Substitutions in a minibinder designed against a Chironomus THAP4-like β-barrel

The starting design is an 89-residue helical minibinder that rests helices 1, 3 and 5 against the strands and loops of its target, a THAP4-like heme-binding beta-barrel domain-containing protein from Chironomus. All structures and binding outcomes here are computed, and none rests on an experimental measurement.

Target sequence: MHSFLKKLLGTWKSVEAIGKYPTIKNFAYNEELVFEERGQPLLIYKAITNIGGVTKHCESGFIRANAQNNKAFTNEAHNFGLSVVMEGEISENKMTLESKELGRLSVGKEPFVTKIAKIYELSSDDTLIITTDMATTSTEMTNHLIVTYKKENV

Starting binder sequence: MTEKEKVEKIAEKMFLVADGREDISGEELAEFLSKFSKEDQIQAVGLFAYFMQKEGRDEEEPKVKKVLDVINQDPELKEAFEEGVKFAQ

Structure prediction before any mutation:
């Protein structure tokens, strides 16, 4: 398994979330990321976002990498009905992904997501920063969120 | 409580009402909100609007509308809601 993916193994808790929101600079929610492996050279991950005792966002997927050409690949599903295949590049401390294919449940409402890009960056062994850029049917590609996580021990 | 914890508590209450997990009146919800600073209310409404939009919730659902009616009676909260919707877009 690629060394960057090995560094992600475990549980991460959000400590700061910053978005392009004129009146709020830090979103008051809590996110837990869990990255696991089951003997295949890939990660299984789950992300759960809560506001107090209310779950608002769930995301799950798989992360693969080819260490020979430093390419990365993900497929993920969101509780809002979005499915996305992403591809990009991976290095020792960074993984950069952009959407290649998007699908959605037919029950969704506009605006629809048309493109996603994510940057996973380890600023240290216990600090992960995920930058998400997004485009929709009503908004051009722009930075959507920057979330900082700390690794939970044990 | 920290300011983050206060904002979280307000947003949680609005979601519990909108989801039908708490059954209180619009007047009771407005009274609950009034116990917090306006800045905390604005932040919580923005967060509520963001997830309402991302979830594609129908604003005409009766329990959603109850929360929206409270928000719309306060111009600052109404503006915060509109900004949260735009950010989710």
């Amino acid at each position: 398994m690629h060394s960057f993916l090995k560094k992600l193994l475990g549980t991460w808790k959000s400590v700061e979330a910053i978005g392009k929101y004129p009146t709020i600079k830090n979103f008051a929610y809590n996110e837990e990321l869990v990255f696991e492996e089951r003997g295949q050279p890939l990660l299984i991950y789950k992300a759960i976002t809560n506001i107090g005792g209310v779950t608002k966002h769930c995301e799950s997927g798989f992360i693969r990498a080819n260490a020979q050409n430093n390419k990365a690949f993900t497929n993920e599903a969101h509780n809002f009905g979005l499915s996305v295949v992403m591809e990009g590049e991976i290095s020792e401390n960074k993984m950069t992904l952009e959407s290649k294919e998007l699908g959605r449940l037919s029950v969704g409402k506009e605006p629809f997501v048309t493109k996603i890009a994510k940057i996973y960056e380890l600023s240290s062994d216990d600090t992960l920063i995920i930058t998400t850029d997004m485009a929709t049917t009503s908004t051009e590609m722009t930075n959507h969120l920057i979330v900082t996580y700390k690794k939970e021990n044990v | 409580m920290t300011e983050k914890e206060k904002v979280e508590k307000i947003a949680e209450k609005m979601f519990l009402v909108a989801d039908g997990r708490e059954d209180i009146s619009g007047e009771e919800l407005a009274e609950f909100l009034s116990k917090f600073s306006k800045e905390d209310q604005i932040q919580a409404v923005g967060l509520f609007a963001y997830f309402m939009q991302k979830e594609g919730r129908d604003e005409e659902e009766p329990k959603v509308k109850k929360v929206l009616d409270v928000i719309n009676q306060d111009p600052e909260l109404k503006e915060a809601f509109e900004e949260g919707v735009k950010f989710a877009q």

Helix 1 lies across target Ala28, Asn30 and the turn from Ile51 to Val54. Helix 3 reaches target Phe27, Tyr29, Lys56 and Phe80, while helix 5 sits by target Tyr21 and His144. Substitutions always refer to the binder. Each mutant is made from, and compared with, the baseline, meaning the best design so far.

(1) The first mutant combines E12D, F51H and F87W. Binder Glu12 hydrogen-bonds to the target Gly53 backbone, binder Phe51 lies among target Tyr29, Ile51, Lys56 and Phe80, and binder Phe87 covers target Gly19 to Tyr21, Phe27 and His144. Predicted binding is greatly reduced. No reliable pose emerges, though a polar histidine plausibly suits the largely hydrophobic site of Phe51 poorly.

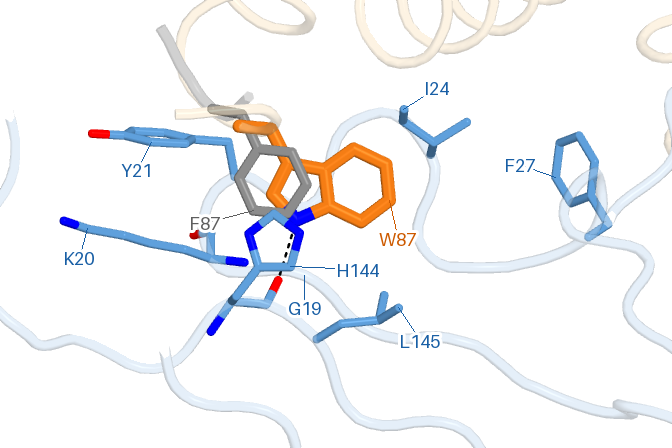
F87W near target Tyr21, Phe27 and His144, with the old side chain gray, the new one orange and target residues blue. These views use one predicted model apiece and draw its polar contacts as dashes; only those that persist from model to model count as bonds in the text.

(2) E12R, L16G and E55M replace binder residues that respectively touch target Gly52 and Gly53, rest on target Val54, and form a salt bridge with target Lys56. The mutant is predicted to bind much more weakly, and its placement is uncertain. Methionine cannot keep the salt bridge and glycine tends to destabilize helices, so several causes are possible.

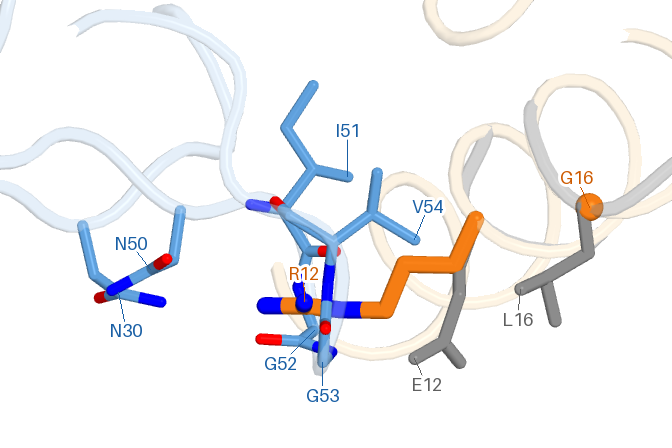
E12R and L16G, overlaid on the baseline pose, beside target Ile51 to Val54.

(3) E55K reverses the charge facing target Lys56, and E83W replaces a glutamate that contacts target Tyr21 and Thr23. The predicted effect is strongly negative. The model settles on no dependable pose; repulsion between the lysines is one candidate explanation, and the bulk of tryptophan another.

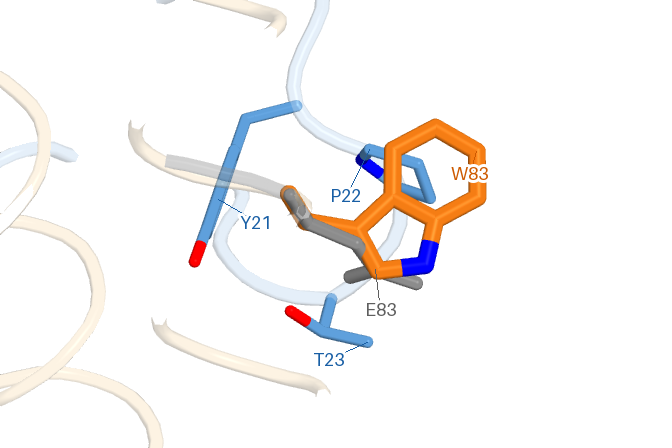
E83W, overlaid on the baseline pose, beside target Tyr21, Pro22 and Thr23.

(4) E83D shortens the same helix 5 glutamate, and G84D adds a side chain where glycine only grazes target Tyr21. Predicted binding is essentially unchanged, so the baseline stays. Binder Asp83 touches target Pro22 and binder Asp84 hydrogen-bonds to target Thr23, but binder Phe87 leaves target Gly19 and Phe27. Gains and losses may cancel.

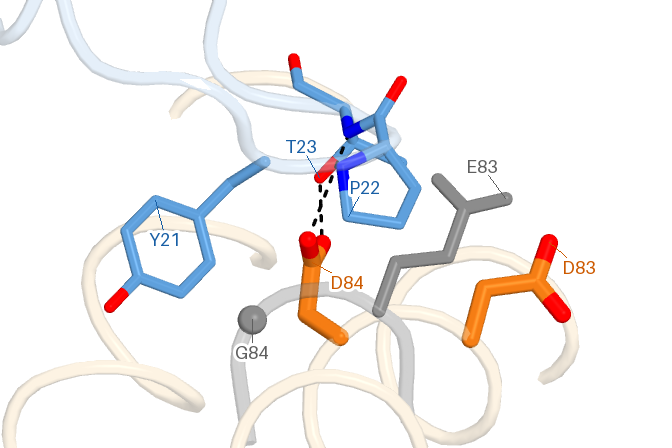
G84D and E83D beside target Tyr21, Pro22 and Thr23.

(5) E12P removes the glutamate bonded to the target Gly53 backbone, while I42V trims a helix 3 residue that scarcely reaches target Thr23. This mutant is predicted to bind far worse. Binder Pro12 lies against target Ile51 and Gly52 without that bond, and binder Glu8 loses its hold on both. Proline probably distorts helix 1.

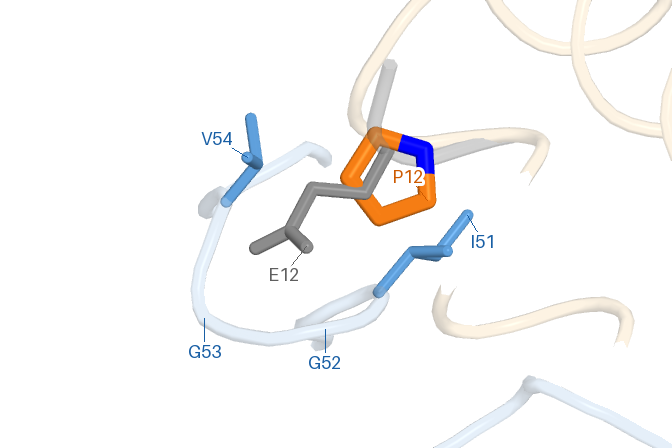
E12P at the target turn from Ile51 to Val54.

(6) The substitutions are E8T, E55Q and E83S. Binder Glu8 hydrogen-bonds to target Asn30 and the Gly52 backbone, and the other two glutamates pair with target Lys56 and Thr23, respectively. Predicted binding is reduced. Binder Thr8 touches only target Ile51, binder Gln55 exchanges the salt bridge for hydrogen bonds, and binder Ser83 keeps only target Tyr21. Threonine is probably too short for the polar partners of position 8.

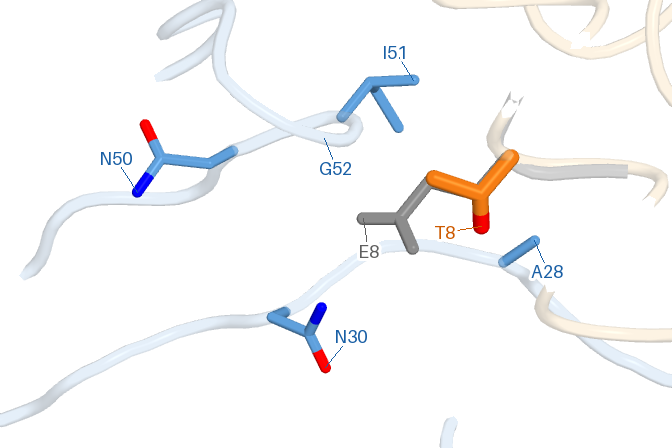
E8T near target Asn30, Ile51 and Gly52.

(7) Y50Q and F51L remove adjacent aromatic rings from helix 3, the first hydrogen-bonded to target His144 and the second seated between target Tyr29, Ile51, Lys56 and Phe80. The predicted effect is large and negative. Binder Gln50 only brushes target Ile24, binder Leu51 reaches just target Thr49 and Ile51, and helix 1 loses target Ala28. New salt bridges elsewhere apparently cannot replace the aromatic packing.

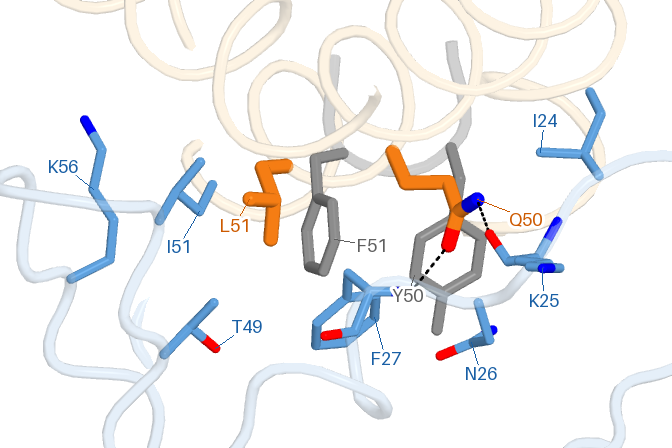
F51L and Y50Q with target Ile24, Phe27, Thr49, Ile51 and Lys56.

(8) D19Y and I42N alter peripheral binder residues, the first lightly touching target Val54 and Lys56 and the second target Thr23. The mutant is predicted to bind more weakly. Binder Tyr19 nevertheless packs against target Val54 and hydrogen-bonds to target Lys56, while the binder's C-terminus loses its bond to target Thr139. The contacts offer no clear explanation.

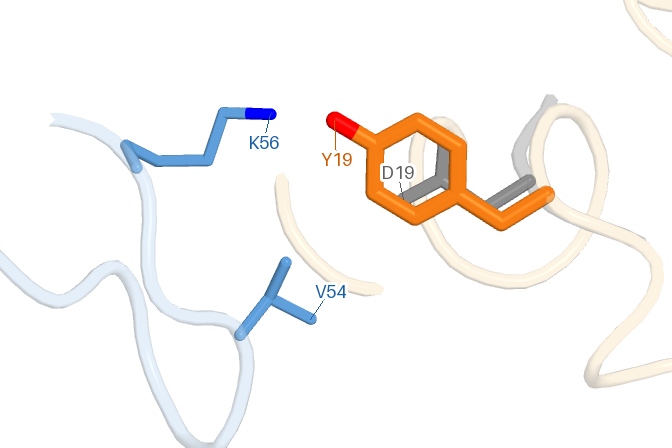
D19Y beside target Val54 and Lys56.

(9) E83Q neutralizes the glutamate by target Tyr21 and Thr23, and F87W enlarges the ring between target Tyr21, Phe27 and His144. Predicted binding stays about the same, and neither substitution is kept. Binder Gln83 makes little contact, while binder Trp87 retains most of the packing and bonds to the target His144 backbone. Its tolerance here suggests that E12D or F51H accounts for the result of mutant 1.

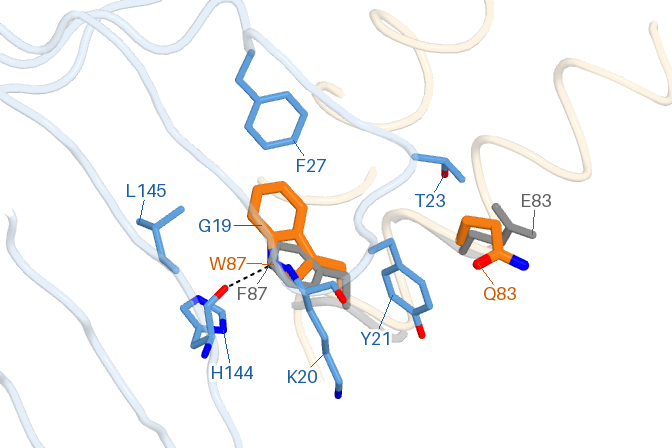
F87W and E83Q with target Tyr21, Thr23, Phe27 and His144.

(10) D19N, E83K and Q89K affect the binder aspartate near target Lys56, the glutamate at target Thr23, and the terminal glutamine, which touches target Pro111 and bonds through its backbone to target Thr136 and Thr139. Much weaker binding is predicted, with no trustworthy pose. All three add net positive charge, which may be unwelcome on a target face bearing several lysines.

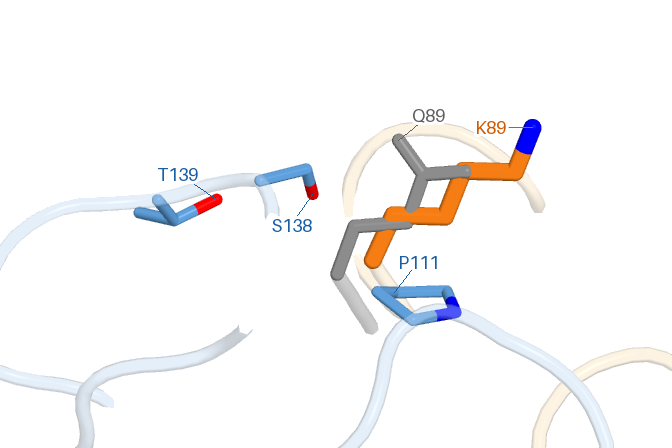
Q89K near target Pro111, Ser138 and Thr139.

(11) K4R replaces a helix 1 lysine resting on target Ala28, and E55Y replaces the salt-bridge partner of target Lys56. Predicted binding falls sharply. Binder Arg4 gains bonds to the backbone of target Phe27 and Tyr29, and binder Tyr55 lies against target Lys56 and Phe80. The likely costs are the missing salt bridge, lost packing between binder Tyr50 and target His144, and the released C-terminal hydrogen bonds.

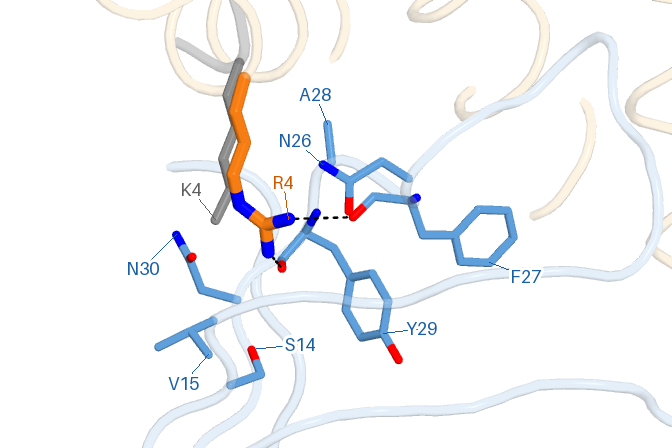
K4R near target Phe27, Ala28, Tyr29 and Asn30.

(12) I42L changes the marginal contact with target Thr23, and R57E reverses a binder loop charge close to target Lys56. The predicted effect is neutral, leaving the baseline in place. Binder Leu42 has no persistent partner and binder Glu57 only skims target Lys109, so both positions may be too peripheral for these changes to matter.

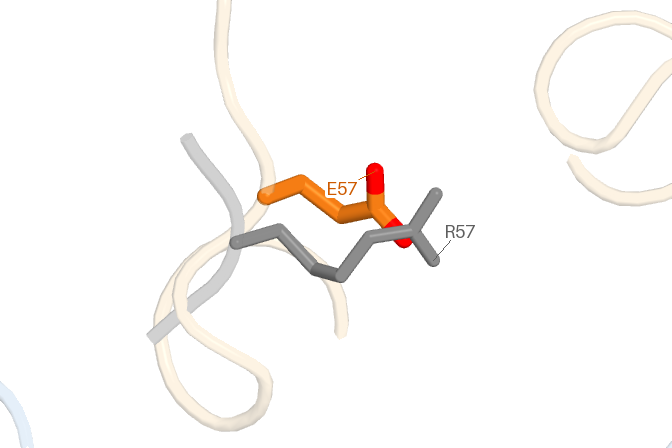
R57E, with no target residue near enough to be drawn.

(13) This mutant carries E12D, I42V and F51Y, at the binder positions facing target Gly53, Thr23 and the Tyr29–Phe80 patch, respectively. It is predicted to bind far worse and cannot be placed with confidence. Aspartate may fall short of the target backbone, or the tyrosine hydroxyl may fit the patch badly. As in mutant 1, positions 12 and 51 cannot be separated.

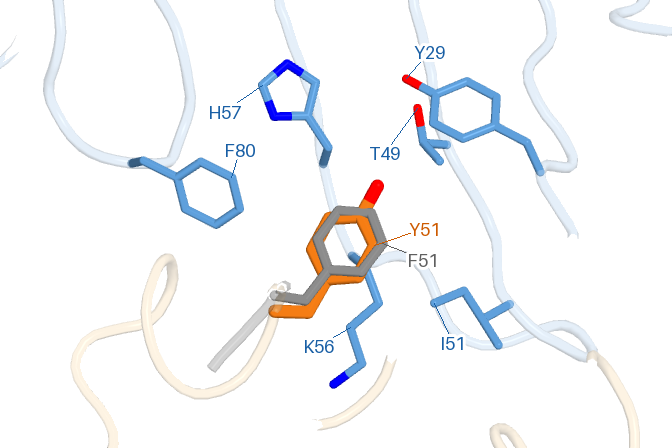
F51Y among target Tyr29, Ile51, Lys56 and Phe80.

(14) A11R, D19S and I42V replace binder residues in only slight contact with target Ile51, Val54 and Lys56, and Thr23, respectively. The predicted effect is strongly negative. Binder Arg11 bonds to the target Phe27 backbone, but the pose shifts and helix 1 gives up target Ala28 and Asn30. A long side chain at position 11 probably pushes the helix out of its seat.

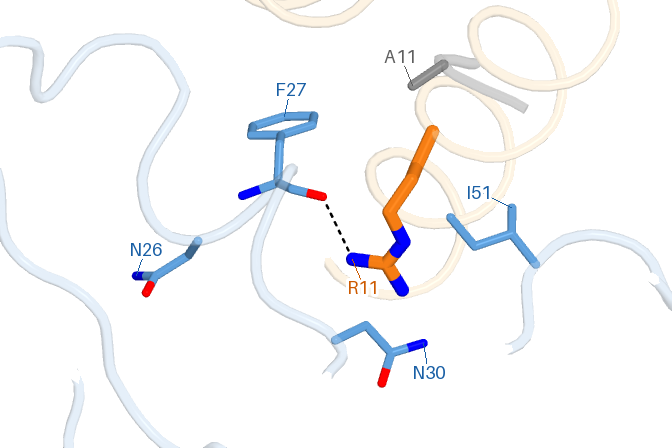
A11R near target Phe27, Asn30 and Ile51.

(15) E8R replaces the glutamate bonded to target Asn30 and Gly52, and Q89V the terminal residue by target Pro111, Thr136 and Thr139. The mutant is predicted to bind worse. Binder Arg8 touches target Ala28, Ile51 and Gly52 without hydrogen bonding, and binder Val89 loses target Thr136. As with threonine, the missing bond from position 8 to target Asn30 may be responsible.

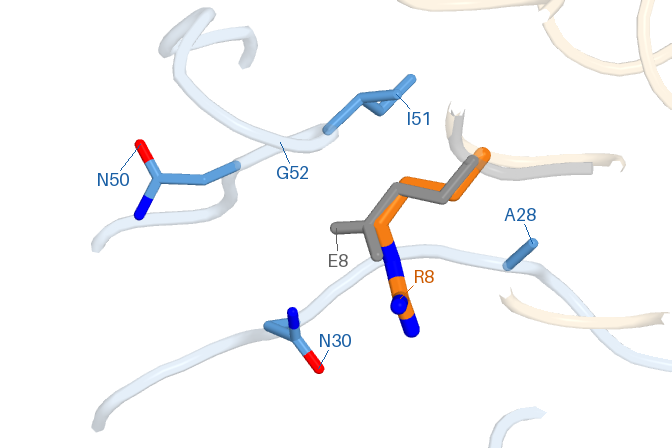
E8R near target Ala28, Asn30, Ile51 and Gly52.

(16) K4R, E8Q and F87V change the binder lysine on target Ala28, the glutamate at target Asn30, and the ring by target Tyr21, Phe27 and His144. Predicted binding is improved, and this mutant becomes the baseline. Binder Arg4 and Gln8 both hydrogen-bond to target Asn30, and to the backbone of target Tyr29 and Ala28, respectively. Binder Val87 keeps target Tyr21 and Phe27, and its backbone bonds to target His144. Hydrogen-bond donors plausibly suit the exposed target backbone, but no substitution is isolated, and K4R also appears in the much weaker-predicted mutant 11.

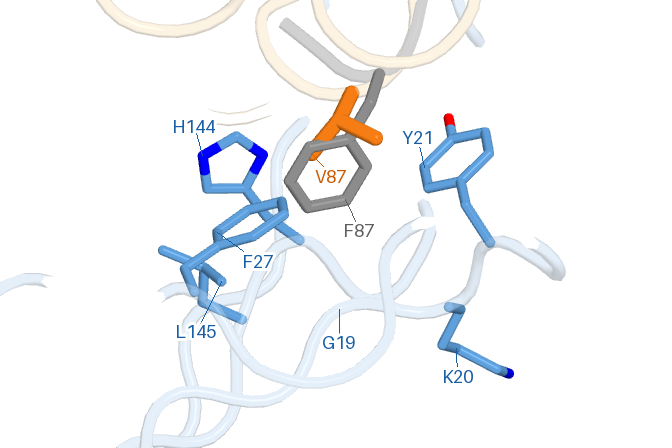
F87V with target Tyr21, Phe27 and His144.

(17) F15I and E83A are added to this baseline, in which binder Phe15 lies on target Ile51 and Lys56, and binder Glu83 touches target Tyr21 and hydrogen-bonds to target Thr23 and Ile24. The mutant is predicted to bind more tightly, and both substitutions are kept. Binder Ile15 retains the same partners, binder Ala83 sits against target Thr23 and Ile24, and binder Glu39 gains a salt bridge with target Lys25. Smaller side chains may let the helices settle more closely, though their separate contributions are unknown.

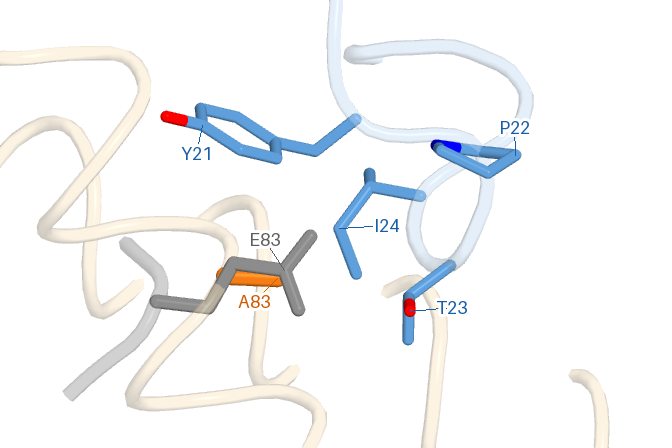
E83A beside target Tyr21, Pro22, Thr23 and Ile24.

Mutant 17 is the best design overall. It carries K4R, E8Q, F15I, E83A and F87V, has a confidently modelled interface, and is predicted to bind far better than the starting design.

Final binder sequence: MTEREKVQKIAEKMILVADGREDISGEELAEFLSKFSKEDQIQAVGLFAYFMQKEGRDEEEPKVKKVLDVINQDPELKEAFEAGVKVAQ

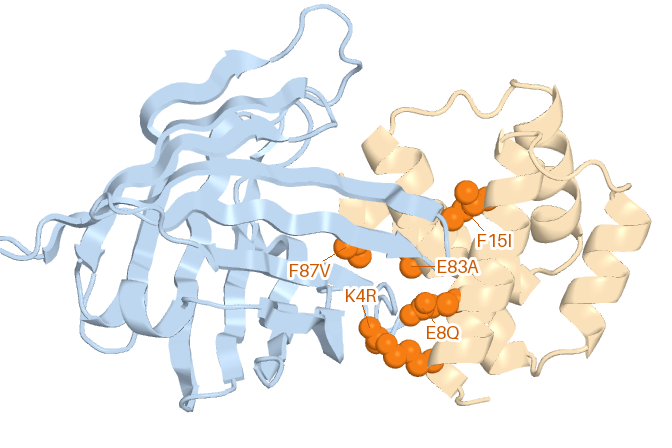
The final complex, with the target pale blue, the binder pale orange and side chains that differ from the start as orange spheres.

The predictions favor a binder with a hydrophobic center on helix 3: Leu47 and Phe51 against target Tyr29 and Ile51, and Tyr50 against target Phe27 and His144. Beside it, they favor binder Glu55 paired with target Lys56. On helix 1, the preferred set is Arg4 and Gln8 bonding to target Ala28 to Asn30, a small residue at position 11, Glu12 reaching the target Gly53 backbone, and aliphatic Ile15 and Leu16 over target Ile51 and Val54. On helix 5, compact Ala83 and Val87 suit the target loop from Tyr21 to Phe27, although both positions tolerate larger residues.

Every mutant that replaces binder Glu12, Phe51 or Glu55 is predicted to bind worse. The predictions also disfavor proline or glycine within helix 1, threonine or arginine at position 8, and added lysines facing this target surface. Because every mutant combines substitutions, these preferences for individual positions remain inferences.